Client: What surface does this nanobody cover on its target, the transcriptional regulatory protein AfsQ1 from Chloroflexota?

The target sequence: MILAKRRIFVIEDDMPARAVMQAFLEQAGATVGFDRWGRDTTERLRTFAPVDVLLLDLMLPNGVTGFEIFAEIRAAPEFSNLPIIAVSAMDRDLALPLTRSQGFAGFIPKPIQMRSFARQVAKILSGGQVWGDYD

The starting binder: EVQLVESGGGVVQPGGSLRLSCAASGFTVSSNLVYWYRQAAGIERELIASIFRGGITQYVDSVKGRFTISRDNSENTMYLQMNSLRAEDTGLYYCATLRGERKKYELVWGQGTLVTVSS

Here is the predicted structure of the unmutated complex.
């Protein structure tokens, strides 16, 4: 399993999307934690730790964006090196410059694809590049 | 309507300082993501500094330690303090804010202010 023993945290407010992501990641061997509102994210990550990667939607409820959540997490020294992957339906031309410049580890567009999603996450974890390309 | 107006650009010698202002209307700088970008001639606009709702700031490596983004909520204005300026800092400086709802976001831009580091 390509994500065996990986601990993955997911911030996604849409229940169907969250359930699909959880299922694909768990089938690939990962342990998955999740949050839907992006509030108290640093504390929730501490409770879930150790964390190998955070999957983060750029578009969250009440005008909260993943860019703000990224900034909050990076303010905590224990998460300064945590890979954070954007998984979002935000327009690619807008999202790619912003996510690259802020230091996201990659960008996976929604809708996620069943046959490639876990492989894309594994590729990023191994130092590869995934920026909106499909396999 | 959302508007951003930059000011404070000018000509400065290497090693000098400038303070750029970005006056906002139609939104509150304290409640929004606000950015500074710059554009050198013939190059795409480059994000250089960000300030988030909680006051957290981020900078690209080329300006880190030399530039400081800040805001004055009572004046609804954002600033970029630029110290230790170099020739490669020459360009148009824009402020921008990310606006939108869950399905559609866009950057709203000011008109830009020119910074020339001459030597």

Consultant: It covers a helical patch and the neighbouring loops, where hydrophobic side chains lie among acidic and polar ones. All structures and binding effects here are computed, not measured. Numbering runs sequentially along each chain, without an antibody scheme. Each design makes one swap in the baseline, the best binder so far.

Client: What does L33I do to the predicted strength of the complex?

Consultant: It strengthens it, so I33 enters the baseline. In CDR1, leucine and isoleucine both rest against target F67 and E68. The partners are unchanged, so a better fit from isoleucine's branching is only an inference.

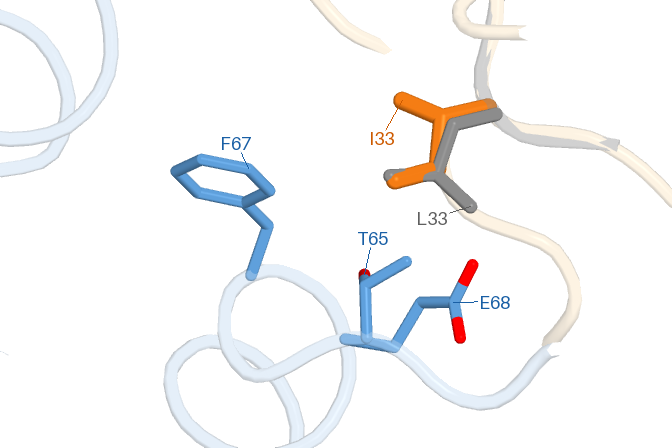
L33I is shown with the old side chain in gray, the new one in orange, and target T65, F67 and E68 in blue. Throughout, dashed lines are the polar contacts of just the one model drawn; the text goes by what most predictions agree on, which may be fewer bonds.

Client: Which direction does modelled binding move with I33S?

Consultant: Sharply downward. Serine loses target F67 and only grazes E68. Binder Y35 also parts from target L98, and binder Y105 from target T65. A small polar residue probably leaves this spot underfilled.

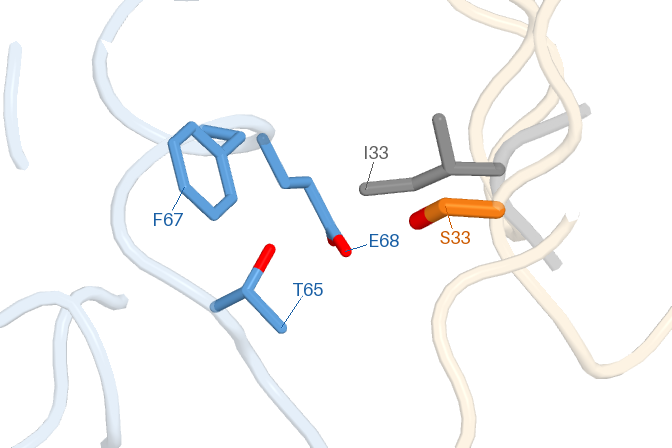
I33S is shown beside target T65, F67 and E68.

Client: Does the binder's L98V swap lose or gain predicted affinity?

Consultant: It loses a great deal. This CDR3 leucine lies against target F67 and L94. Valine may be too short to reach them, but the variant cannot be placed reliably, so its contacts are unknown.

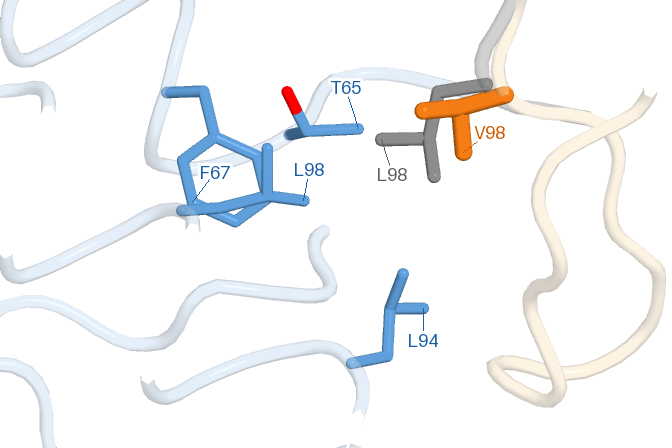
L98V is laid onto the earlier design's pose, near target T65, F67, L94 and L98.

Client: Weaker or stronger: the binder with K103E?

Consultant: Weaker, by prediction. The CDR3 lysine just brushes target M59, while glutamate settles against it. Closer contact doesn't explain a loss, though negative charge may be unwelcome near this partly acidic surface.

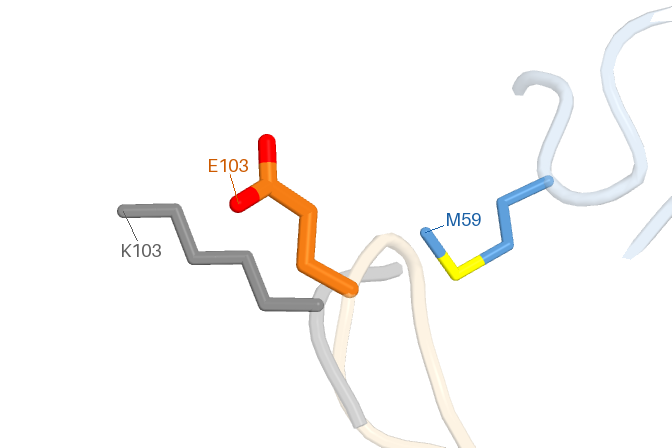
K103E is shown next to target M59.

Client: What does Y105L do to the complex's computed strength?

Consultant: It weakens it. The CDR3 tyrosine nestles against target M59, T65 and M90, whereas leucine only skims M59, M90 and L94. Binder R102 picks up target M59 and L60, apparently too little to make up for the ring.

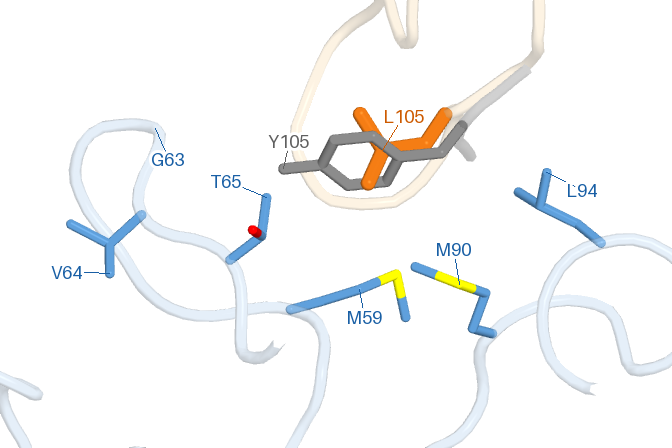
Y105L is shown among target M59, T65, M90 and L94.

Client: Which way does binding go with the binder's E101S?

Consultant: Upward in the prediction, and the swap joins I33 in the baseline. Neither residue at this CDR3 position keeps a lasting contact with the target, so contacts offer no explanation. Removing a negative charge may help.

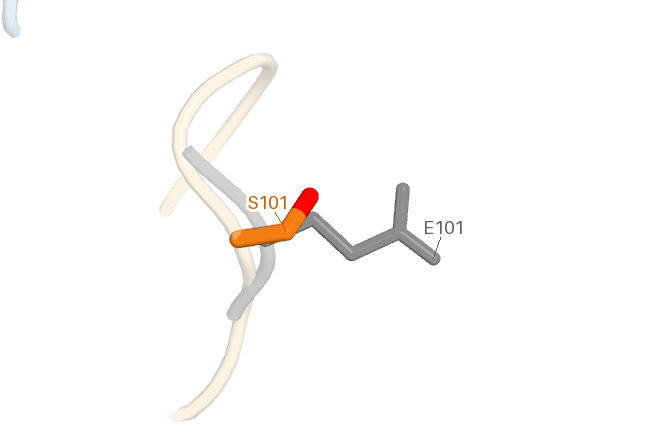
E101S is shown with no target residue close enough to draw.

Client: Is affinity expected to fall or rise with Y105A?

Consultant: It falls steeply. Tyrosine's packing against target M59, T65 and M90 gives way to faint touches on M59, M90 and L94, and binder L98 loses target L94. Removing the ring seems to loosen neighbouring packing too.

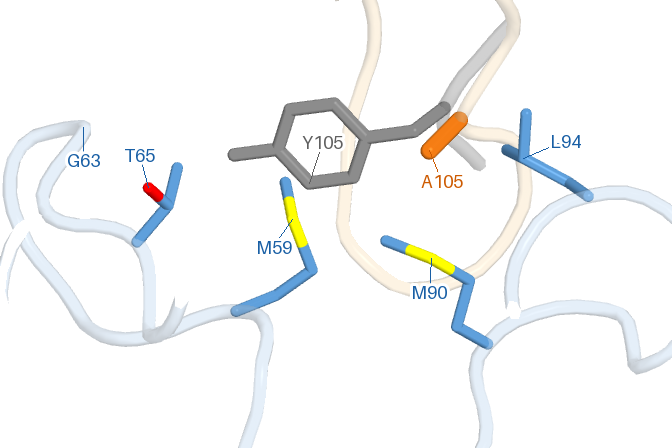
Y105A is shown with target M59, T65, M90 and L94.

Client: Is the binder weaker or stronger with I33K?

Consultant: Much weaker, as modelled. In the current baseline, I33 sits against target T65 and E68. Lysine keeps both, adding a hydrogen bond to the target's G63 backbone and a salt bridge to E68. However, binder R53 loses its own bridge to E68, and binder Y35 loses target L98. The new bonds appear to come at the expense of existing contacts.

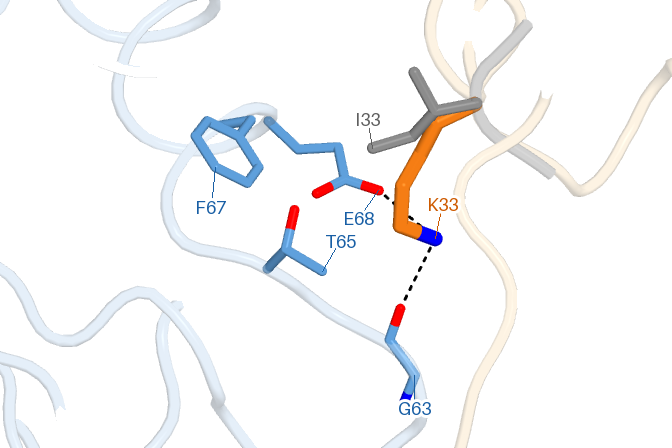
I33K is shown near target G63, T65, F67 and E68.

Client: How does I56K affect the predicted strength of the complex?

Consultant: It weakens it greatly. This CDR2 isoleucine covers target A71 and E72. Lysine retains only A71 and forms no salt bridge with E72, so it probably gives up hydrophobic packing for little return.

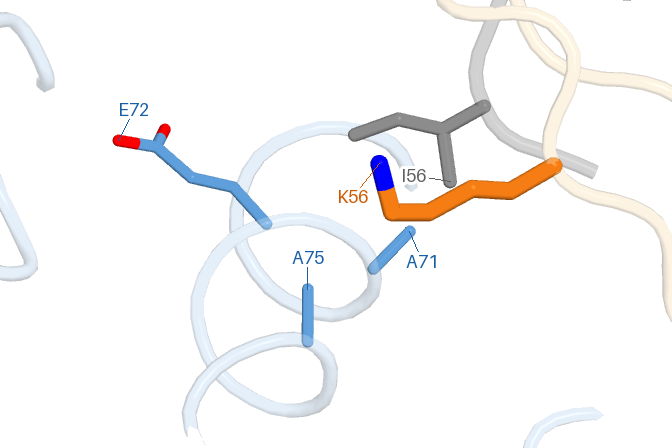
I56K is shown beside target A71, E72 and A75.

Client: Where does computed binding move with Y105D?

Consultant: Far downward. No dependable pose emerges, so the new contacts are unknown. A short, charged side chain is presumably a poor substitute for a ring lying against target M59 and M90.

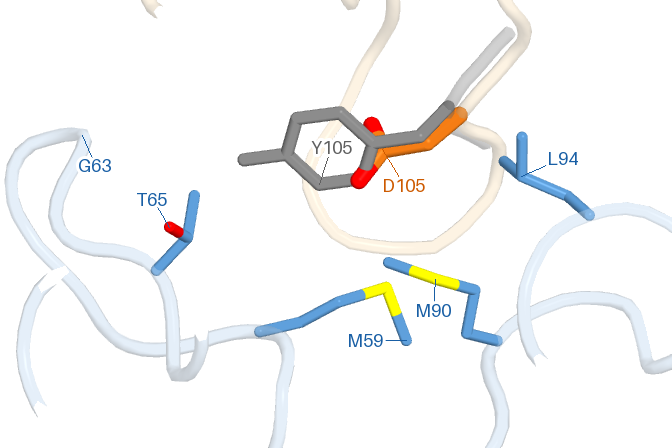
Y105D is shown with target M59, T65, M90 and L94.

Client: Does R102L lose or gain affinity relative to the baseline?

Consultant: It is predicted to lose affinity. The CDR3 arginine forms a salt bridge with target D13, while leucine merely brushes target M59. The missing charge pair is the likely cost.

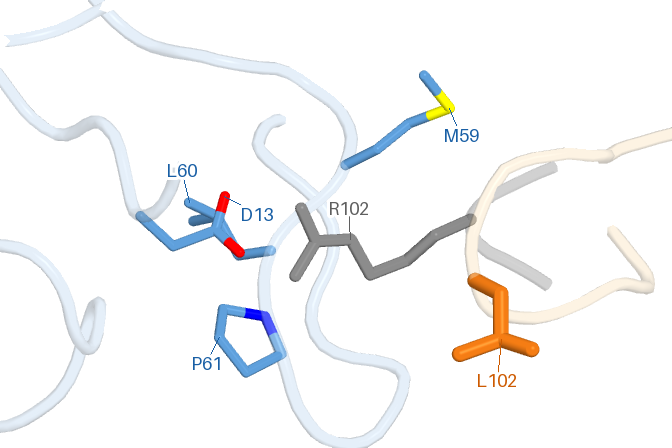
R102L is shown near target D13, M59, L60 and P61.

Client: Weaker or stronger with Y105V?

Consultant: Far weaker in the prediction. Valine still fits against target M59 and M90, but trades T65 for L94. Hydrophobic contact alone seems insufficient without tyrosine's reach and shape.

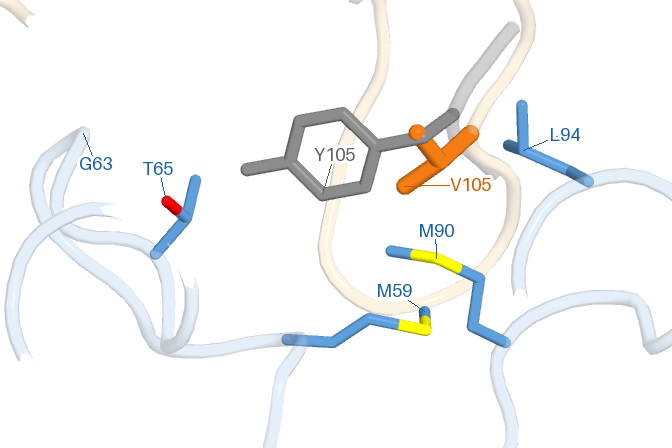
Y105V is shown among target M59, T65, M90 and L94.

Client: What does I56Y do to the modelled strength of the complex?

Consultant: Nothing notable, so I56 stays. Tyrosine keeps target A71 and E72 and extends to A75. There seems to be room for a ring, but no clear reward for it.

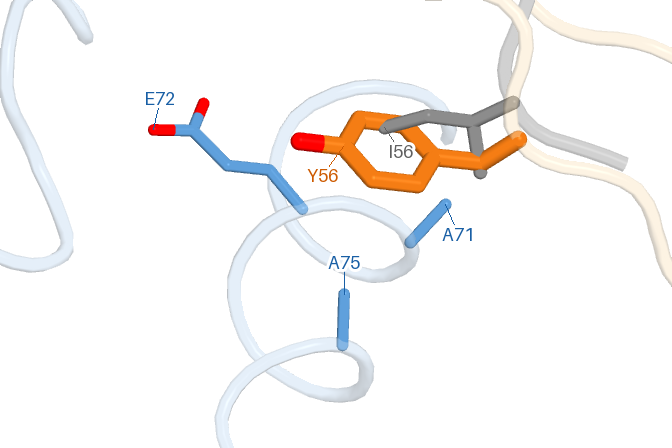
I56Y is shown beside target A71, E72 and A75.

Client: Which direction does predicted binding take with Y105F?

Consultant: Downward. Phenylalanine meets target M59, T65 and M90 just as tyrosine does. That points to a contribution from the hydroxyl, although the contacts show no hydrogen bond to account for it.

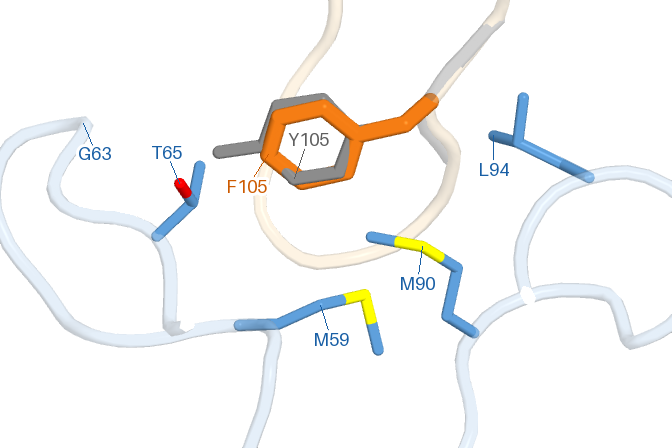
Y105F is shown with target M59, T65, M90 and L94.

Client: Does F52V bring a loss or a gain in computed affinity?

Consultant: Neither, and F52 stays. In CDR2, valine keeps target E68 and A71 but gives up F67. Binder Q58 loses its hydrogen bond to target Q102 and gains contact with target F70, while binder L47 reaches Q102. These shifts may offset one another.

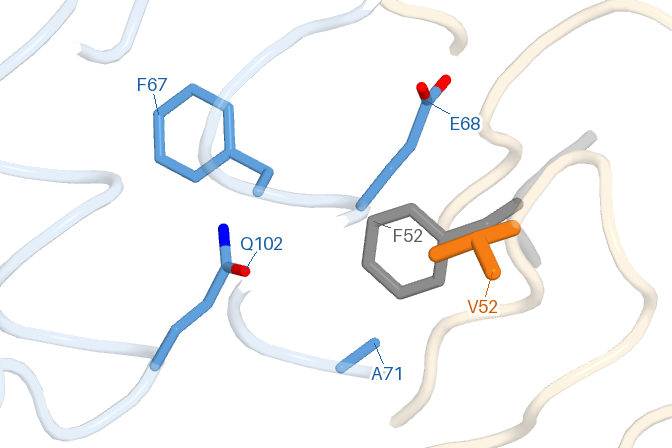
F52V is shown near target F67, E68, A71 and Q102.

Client: Weaker or stronger: the design with G54S?

Consultant: Stronger, by prediction, so S54 joins the baseline. Neither glycine nor serine at this CDR2 position steadily touches the target, though binder R102 now meets target P61. The benefit may be indirect, perhaps through a less flexible loop.

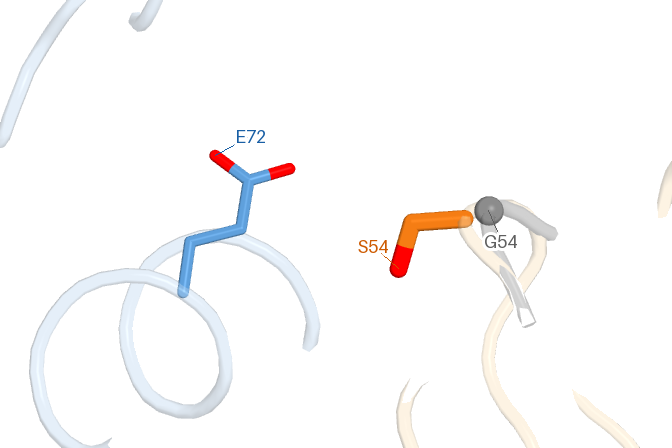
G54S is shown with target E72.

Client: With S54 in place, what does Y105F do to the predicted strength?

Consultant: It weakens it severely. Phenylalanine keeps target M59 and M90 but this time loses T65, and binder R102 slips off target P61. The cost of a swap appears to depend on the rest of the binder.

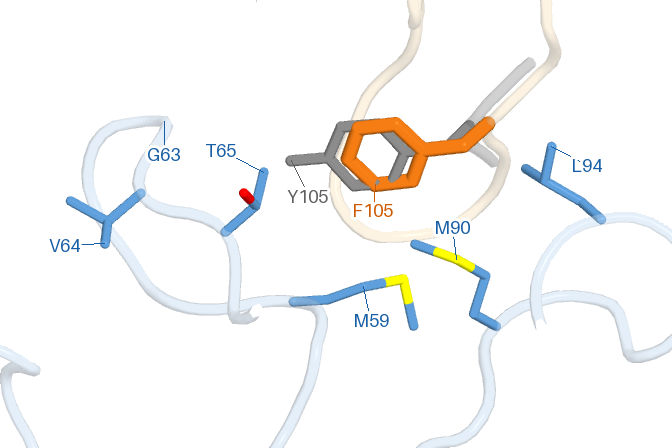
Y105F is shown among target M59, V64, T65, M90 and L94.

Client: Which way does modelled binding move with S54Y?

Consultant: Downward. Like serine, tyrosine finds no stable partner on the target. Binder F52 gains target Q102, but binder R102 loses target P61, so the bulk may shift how the binder sits.

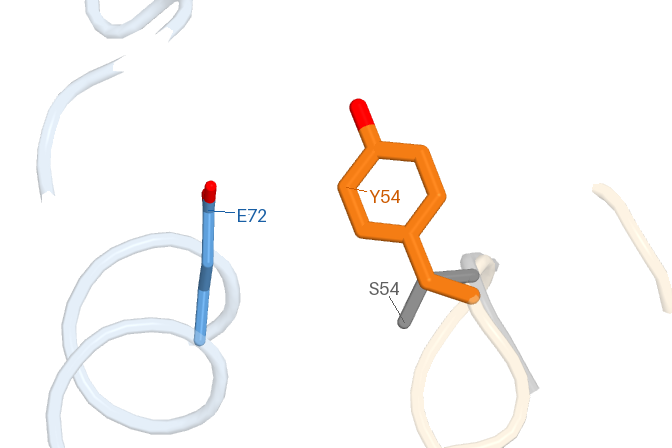
S54Y is shown with target E72.

Client: Which design comes out best overall?

Consultant: The one carrying L33I, E101S and G54S. It is predicted to bind far better than the start, and its interface is modelled with confidence.

Its sequence: EVQLVESGGGVVQPGGSLRLSCAASGFTVSSNIVYWYRQAAGIERELIASIFRSGITQYVDSVKGRFTISRDNSENTMYLQMNSLRAEDTGLYYCATLRGSRKKYELVWGQGTLVTVSS

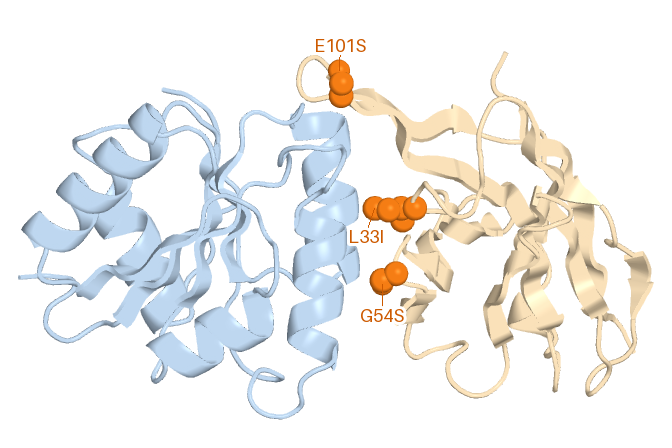
The whole final complex is shown with the target in pale blue, the binder in pale orange, and side chains that differ from the start as orange spheres.

Client: So what does this target want from a binder?

Consultant: In CDR3, the predictions favor tyrosine at 105 against target M59, T65 and M90, ahead of every replacement tried, even phenylalanine. They also favor leucine at binder 98 against target F67 and L94, and arginine at 102 paired with target D13.

Beside target E68, they favor isoleucine at binder 33, with binder R53 supplying the salt bridge, though R53 itself is never varied. Binder 56 suits isoleucine or tyrosine over target A71 and E72, and 52 accepts phenylalanine or valine. Serine is the preferred residue among those tried at binder 54 and 101, despite having no steady target contact.

The predictions argue against shrinking binder 33, 98 or 105, and against tyrosine at 54, leucine at 102 or glutamate at 101 or 103. They also disfavor lysine at 33 or 56: even next to the target's acidic residues, those positions appear to want hydrophobic packing.